Interviewer: The target is ferrous iron transport protein A from Burkholderiales: MRPEVSVPVTLDDALLRQPLQVDGIDVTGAPPEWATWLSDIGFVPGERVMLLHRAAMGGDPLVARIGLSTFALRRAEAACIQVSVPAGA

The starting antibody Fv is: VH: EVQLQQPGPVLVKPGPSVKISCKASGFNFKNYPLHWVKQSHGKSLEWIGLVFFYFGFAYYNQQFKGKATLTVDTSSSTAYMDLNSLTSEDSAVYYCTREPGKGEPNGVWGTGTTVTVSS VL: QIVLTQSPALMAASPGEKVTITCSVSSSSIGNGLHWYQQKSETSPKPWIYGTSNLASGVPVRFSGSGSGTSYSLTISSMEAEDAATYYCQQNYSLPWTFGGGTKLEIK

The two are predicted to dock like this:
Amino acid sequence: MRPEVSVPVTLDDALLRQPLQVDGIDVTGAPPEWATWLSDIGFVPGERVMLLHRAAMGGDPLVARIGLSTFALRRAEAACIQVSVPAGA
Amino acid sequence: EVQLQQPGPVLVKPGPSVKISCKASGFNFKNYPLHWVKQSHGKSLEWIGLVFFYFGFAYYNQQFKGKATLTVDTSSSTAYMDLNSLTSEDSAVYYCTREPGKGEPNGVWGTGTTVTVSS
Amino acid sequence: QIVLTQSPALMAASPGEKVTITCSVSSSSIGNGLHWYQQKSETSPKPWIYGTSNLASGVPVRFSGSGSGTSYSLTISSMEAEDAATYYCQQNYSLPWTFGGGTKLEIK
Repeated sequence: MRPEVSVPVTLDDALLRQPLQVDGIDVTGAPPEWATWLSDIGFVPGERVMLLHRAAMGGDPLVARIGLSTFALRRAEAACIQVSVPAGA
Repeated sequence: EVQLQQPGPVLVKPGPSVKISCKASGFNFKNYPLHWVKQSHGKSLEWIGLVFFYFGFAYYNQQFKGKATLTVDTSSSTAYMDLNSLTSEDSAVYYCTREPGKGEPNGVWGTGTTVTVSS
Repeated sequence: QIVLTQSPALMAASPGEKVTITCSVSSSSIGNGLHWYQQKSETSPKPWIYGTSNLASGVPVRFSGSGSGTSYSLTISSMEAEDAATYYCQQNYSLPWTFGGGTKLEIK
């Protein structure tokens, strides 16, 4: 029997003001160039991330803190970013 | 090189509004917000809000809702701040700024625009 | 909102003296979001120290930053005349950003 695997939480489903870490980027079903672009702006494994704001009605954009800075993402971009609760959070 | 250019000092009368520009160059604007900060004479700094170029989205400090309006023109890479209903309390230096990121690890501050509301 | 309290508001130091400026934070959970700016008369603030301890480009190594939780500091190991300025702490962990009231550092 296979062990149960936790489904990763994506950044677009995260709670506001919840400190998280980036586990990786999965662009399955998205433009493949987003993997490089998202990594370039700071979404790399181990980096700190936290949602700061969601548009009313759940639209675009999401505002996130990554590393030392603030960024906006469309929900589709944020859905590519795998996150988890850091150890010791 | 990332640069944020703002106009020089402006002198305005109480009552109407003023619009201050911040021209950004040297970075990809898609996901990077510009922040606006007020510094009253001899005082600390107050965060006004942020705006994104490609989303047209602005998020405000509650203290500045109704006072400031943040907009962008993506074709000219320029952010704008409108201050309405001017009083002497709006006399300050106004900065635009970008946080640390790719291409500018220290962040960058605009040159500042001094607004003087004459009595 | 997160309140930053700087101390002292005003100080002077002779060349060669060690200087310590403190920033107290009303929340113990601001992560790496505590930053320092240097501002000289009639100029924009300059990024000085970010992420608590990282010197901005061009900042002399006599500057250092430290702290965690609710207590952070900027230290100058040996004061020089060019270090006379106003220093601000700032947090960007939470919106709105907040700034300390500033510490004006003068040369004796």

How does it sit?

Designer: Structures and outcomes here all come from computation, with no binding ever measured. Numbering is sequential along each chain; binder residues carry VH or VL, and unlabelled ones are the target's.

The Fv lies across the target's strands. VH F52, F55 and F57 cover a patch including H53, P61, V63 and A72, while VH N31 and E99 hydrogen-bond to A72 and T70. VL reaches M50, L52, R65 and L68.

Interviewer: What about VH F57->Y + VL G33->S + VL N92->M?

Designer: VH F57 rests on H53, P61 and V63, VL G33 grazes R65, and VL N92 hydrogen-bonds to R65 and L68. The mutant comes out ahead in the prediction and becomes the incumbent. VH Y57 hydrogen-bonds to H53 and reaches A55. VL M92 gives up the old bonds, but VL Y93's backbone picks up R65. The new hydroxyl may help, though this mutant cannot separate the swaps.

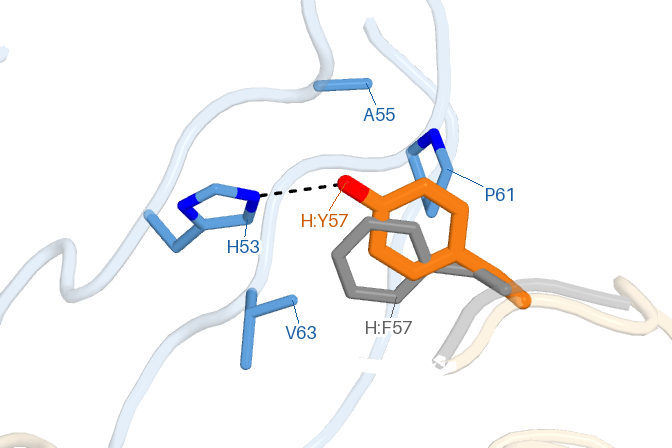
VH F57->Y near H53, A55, P61 and V63, with the old side chain gray, the new orange and target residues blue. Only one of the repeated predictions is pictured each time, with dashes for its possible hydrogen bonds; only those that persist from model to model count as bonds in the text.

Interviewer: VH F52 lies against V63, F71 and A72. What does VH F52->K do?

Designer: It falls far behind, and the prediction finds no reliable placement for the Fv. A charged, flexible lysine probably cannot replace a ring on this nonpolar patch.

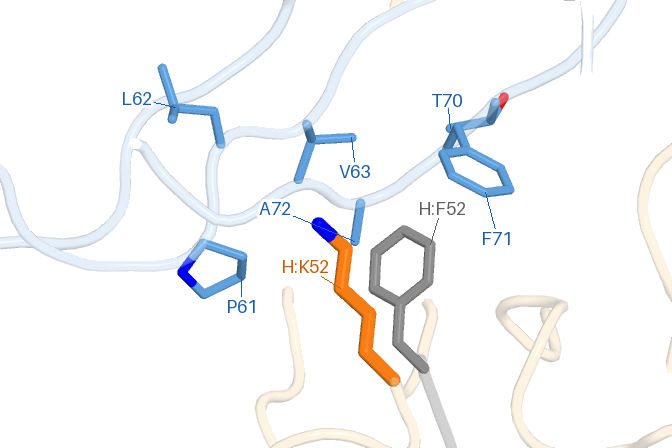
VH F52->K laid onto the earlier pose, near V63, F71 and A72.

Interviewer: And VH Y32->L + VH F55->D + VH P100->S?

Designer: VH Y32 touches F71, VH F55 spans P61, A72, L73 and R74, and VH P100 brushes L68 and S69. This one comes out far behind. VH L32 keeps F71, but VH D55 only skims P61 and VH S100 has no stable contact. Lost nonpolar cover or a looser loop could be responsible.

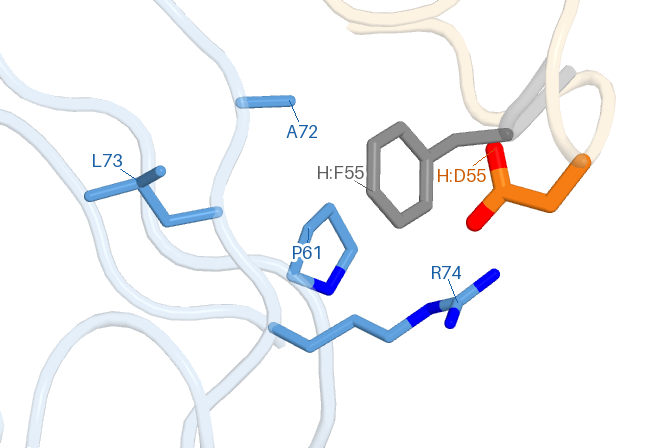
VH F55->D beside P61, A72, L73 and R74.

Interviewer: VH E99 leans on S69 and hydrogen-bonds to T70's side chain and backbone. How does VH E99->S fare?

Designer: The prediction puts it far behind. Serine makes no lasting contact, presumably being too short to reach the groups that the carboxylate accepts hydrogen bonds from.

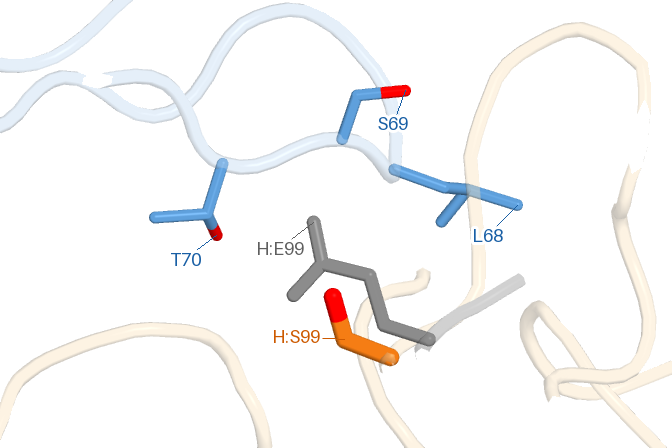
VH E99->S near L68, S69 and T70.

Interviewer: What about VH P33->I, where the proline sits against T70?

Designer: Far behind the incumbent. Isoleucine keeps T70 and adds F71, so the contacts don't explain it. Proline may hold the loop in a useful shape.

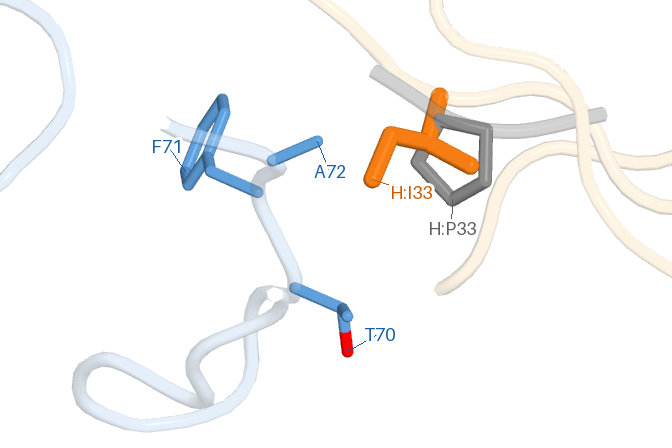
VH P33->I beside T70, F71 and A72.

Interviewer: How about VH P100->L + VL Y93->E + VL S94->W?

Designer: VH P100 lightly meets L68 and S69, and VL S94 grazes M50 and L52. VL Y93 lies on M50 and R65, with a backbone bond to R65. Together the swaps come out behind. VL E93 forms a salt bridge with R48, VL W94 meets R17 and M50, and VH L100 loses touch. The gains may not repay the lost hold on R65.

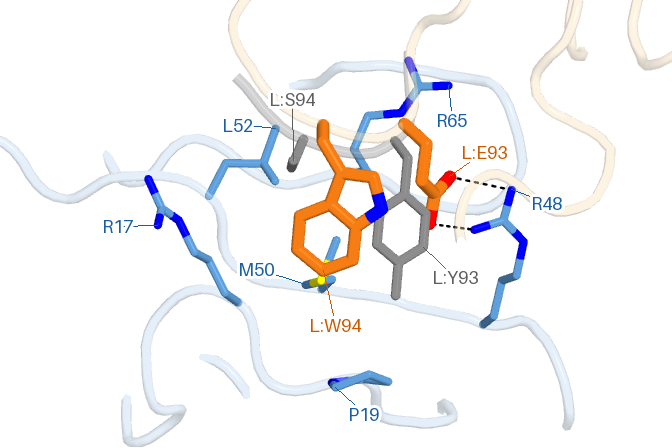
VL Y93->E and VL S94->W near R17, R48, M50 and R65.

Interviewer: And VH N31->D + VL Y93->F + VL L95->G?

Designer: VH N31 touches W37 and F71 and hydrogen-bonds to A72's backbone; VL Y93 holds M50 and R65; VL L95 covers L52. The mutant lands behind. VL F93 preserves the tyrosine's contacts, but VH D31 retains only F71 and VL G95 leaves L52. Either loss could matter; aspartate's side chain cannot donate a hydrogen bond as asparagine's does.

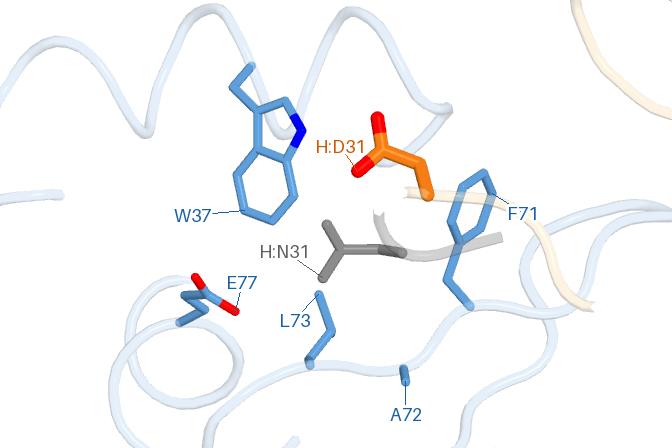
VH N31->D near W37, F71 and A72.

Interviewer: What happens with VH F52->V + VH E99->K + VL L95->W?

Designer: These replace the ring on V63, F71 and A72, the bonds to T70, and the leucine on L52. It comes out far behind, with no trustworthy pose. Both VH positions have already proved sensitive, but the blame cannot be divided.

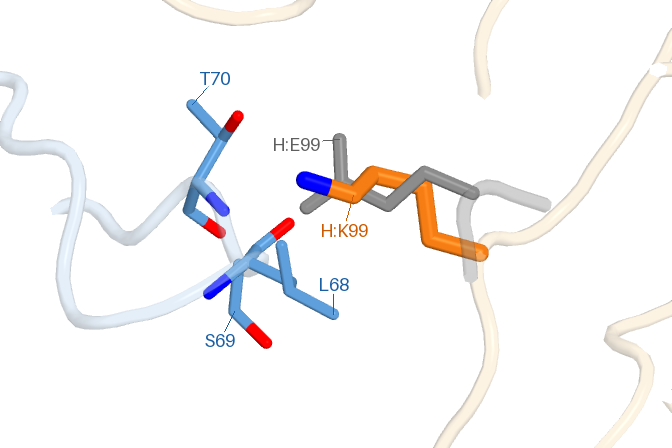
VH E99->K laid onto the earlier pose, near L68, S69 and T70.

Interviewer: And VH F55->V + VH Y59->H + VL S94->T?

Designer: VH F55 stretches from P61 to R74, VH Y59 touches H53, and VL S94 skims M50 and L52. The prediction has it about level, so the incumbent stays. VH H59 keeps H53 and VL T94 remains peripheral. VH V55 holds only P61, and VH N31 loses its bonds to A72. The contacts don't show why that costs so little.

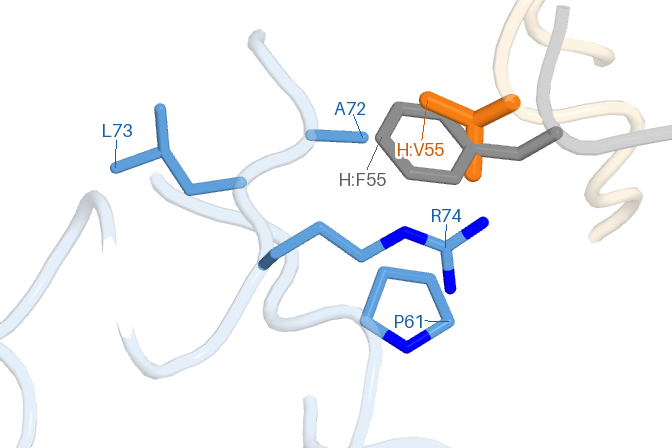
VH F55->V beside P61, A72, L73 and R74.

Interviewer: What of VL Y93->R, replacing the ring on M50 and R65?

Designer: It comes out far behind. Arginine keeps M50 but loses R65, which instead pairs with VH E99 and VL M92's backbone. Placing a positive charge beside R65 is a plausible cause.

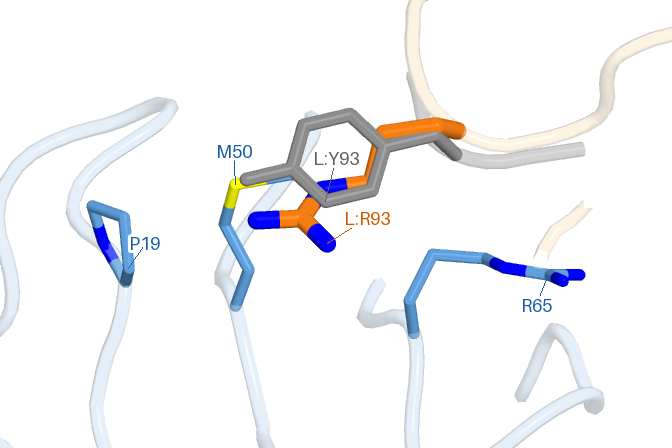
VL Y93->R near P19, M50 and R65.

Interviewer: VH Y32 rests on F71. How does VH Y32->E do?

Designer: It comes out ahead in the prediction and takes over as incumbent. Glutamate still touches F71, while VH N31 loses F71 and VH E99 loses S69. No new contact accounts for the gain.

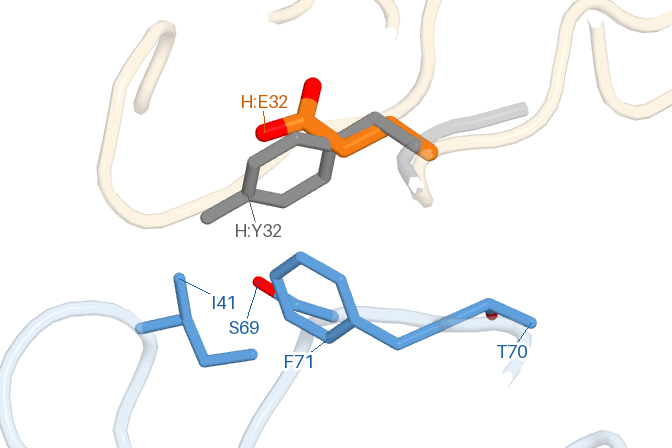
VH Y32->E near I41, S69, T70 and F71.

Interviewer: And VH A58->S, at a position with no stable target contact?

Designer: Roughly level, and not carried forward. Serine doesn't engage the target either, which probably explains the indifference.

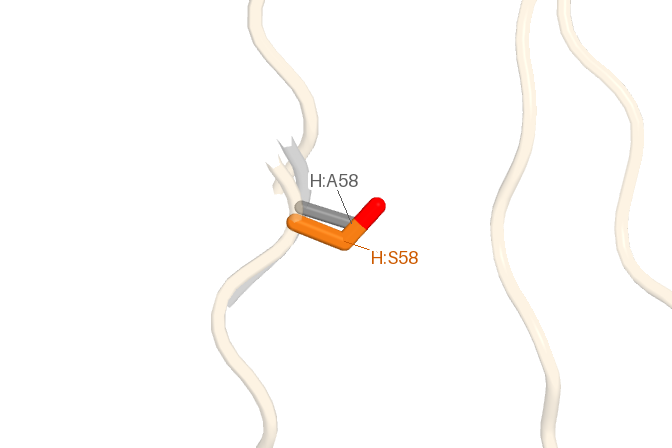
VH A58->S, with no target residue close enough to draw.

Interviewer: What does VH F52->W make of the patch at V63, F71 and A72?

Designer: The prediction places it behind. Tryptophan keeps V63 and A72 but loses F71. With lysine faring worse still, the site seems to want a nonpolar ring of phenylalanine's size.

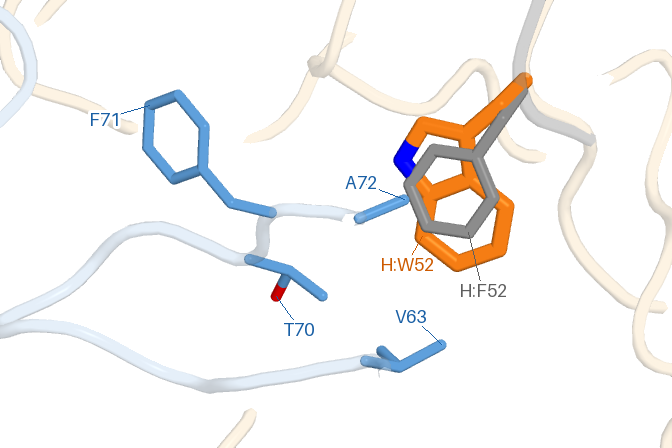
VH F52->W among V63, T70, F71 and A72.

Interviewer: How about VH Y59->I + VH N106->E + VL L95->M?

Designer: VH Y59 touches H53, VH N106 has no regular partner, and VL L95 covers L52. This mutant comes out ahead and is the new incumbent. VH I59 adds V63, VL M95 keeps L52, and VH E106 stays clear. Elsewhere, VH F29 settles against I41 and F71, and VH N31 regains F71. Broader nonpolar packing may explain it, though no swap is isolated.

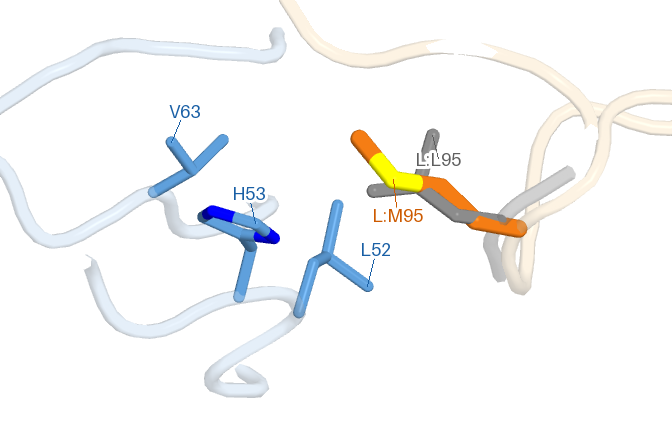
VL L95->M near L52, H53 and V63.

Interviewer: VH Y57 hydrogen-bonds to H53 and touches A55 and P61. What about going back with VH Y57->F?

Designer: That comes out behind. The ring keeps H53 and P61, but the hydrogen bond and A55 contact vanish, as does VH F29's packing. Only the hydroxyl is removed, which suggests it contributes.

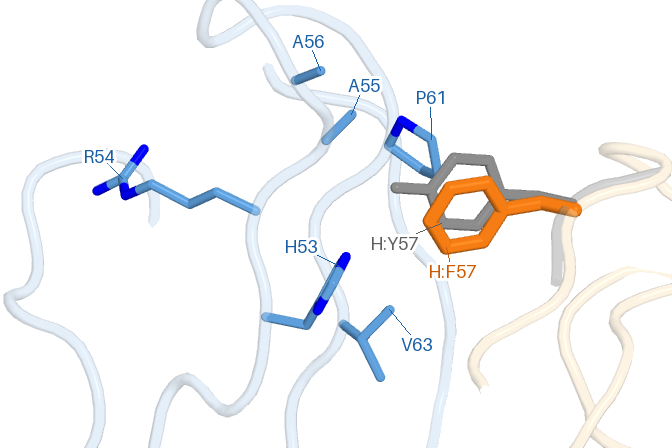
VH Y57->F near H53, A55 and P61.

Interviewer: And VH E32->I + VH I59->W + VL S94->N?

Designer: VH E32 touches F71, VH I59 meets H53 and V63, and VL S94 brushes R17, M50 and L52. The result is far behind in the prediction. VH I32 keeps F71, VH W59 hydrogen-bonds to H53, and VL N94 bonds to R17. However, VH F29 and K102 lose F71, and VH Y57 loses A55. The bulky tryptophan may displace its neighbors, but that is uncertain.

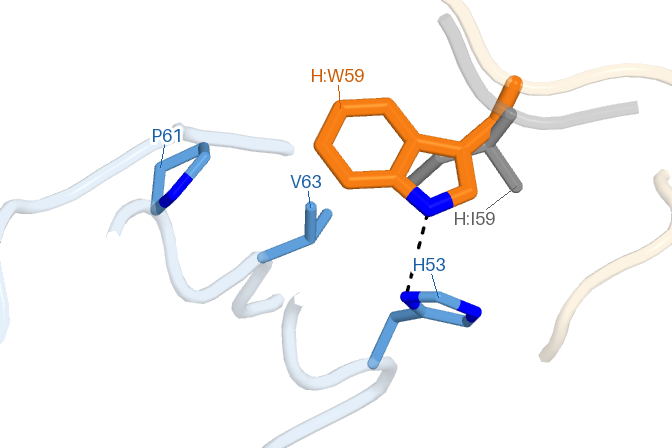
VH I59->W beside H53, P61 and V63.

Interviewer: What about VH E99->Y + VL Y50->E + VL G51->V?

Designer: VH E99 bonds to T70, and both VL residues graze L68. The mutant trails far behind. VL V51 rests on L68, but VH Y99 and VL E50 hold nothing steadily. As with serine there, losing the T70 bonds is a likely cause.

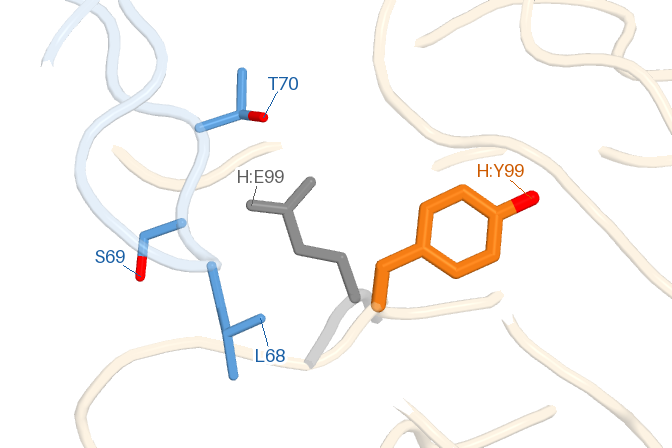
VH E99->Y near L68, S69 and T70.

Interviewer: And VH Y57->N, at the position touching H53, A55 and P61?

Designer: It comes out behind. Asparagine keeps only P61. Polarity alone seems insufficient: tyrosine's ring both packs and carries its hydroxyl out to H53.

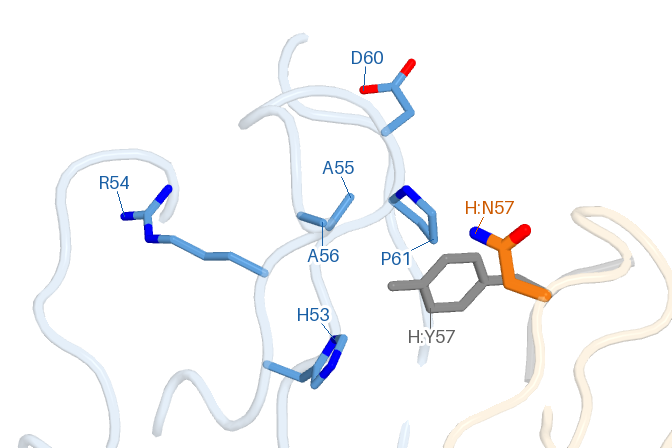
VH Y57->N near H53, A55 and P61.

Interviewer: Which design is best overall?

Designer: The incumbent carrying VH Y32->E + VH F57->Y + VH Y59->I + VH N106->E + VL G33->S + VL N92->M + VL L95->M. It comes out far ahead of the start in the prediction, with a confidently modelled interface.

Its sequence is: VH: EVQLQQPGPVLVKPGPSVKISCKASGFNFKNEPLHWVKQSHGKSLEWIGLVFFYFGYAIYNQQFKGKATLTVDTSSSTAYMDLNSLTSEDSAVYYCTREPGKGEPEGVWGTGTTVTVSS VL: QIVLTQSPALMAASPGEKVTITCSVSSSSIGNSLHWYQQKSETSPKPWIYGTSNLASGVPVRFSGSGSGTSYSLTISSMEAEDAATYYCQQMYSMPWTFGGGTKLEIK

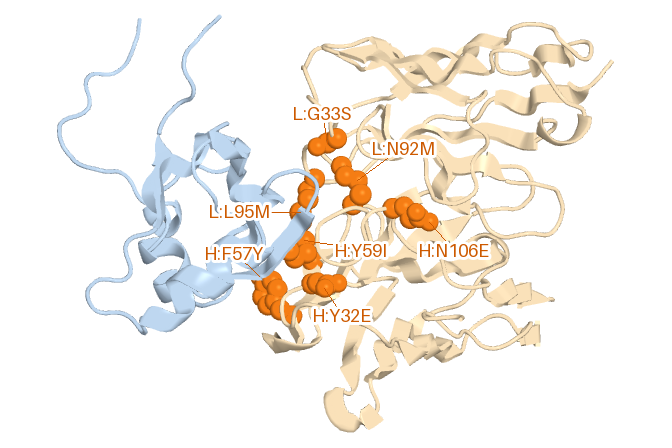
The final complex, with the target pale blue, the binder pale orange and side chains that differ from the start as orange spheres.

Interviewer: So what does this target want from a binder?

Designer: The predictions favor nonpolar cover on its strands, secured by well-placed hydrogen bonds. That means phenylalanine at VH 52 over V63, F71 and A72, glutamate at VH 99 bonding to T70, tyrosine at VH 57 reaching H53, and proline at VH 33. Glutamate beats tyrosine at VH 32, for unclear reasons.

With less certainty, since the swaps come in groups, they favor asparagine at VH 31 for A72's backbone, an aromatic ring at VL 93 on M50 and R65, and medium-sized nonpolar side chains at VH 59 and VL 95.

They disfavor lysine or tryptophan at VH 52, arginine at VL 93, and trading away the T70 bonds. Extra contacts are no guarantee: several mutants gain them and still come out behind.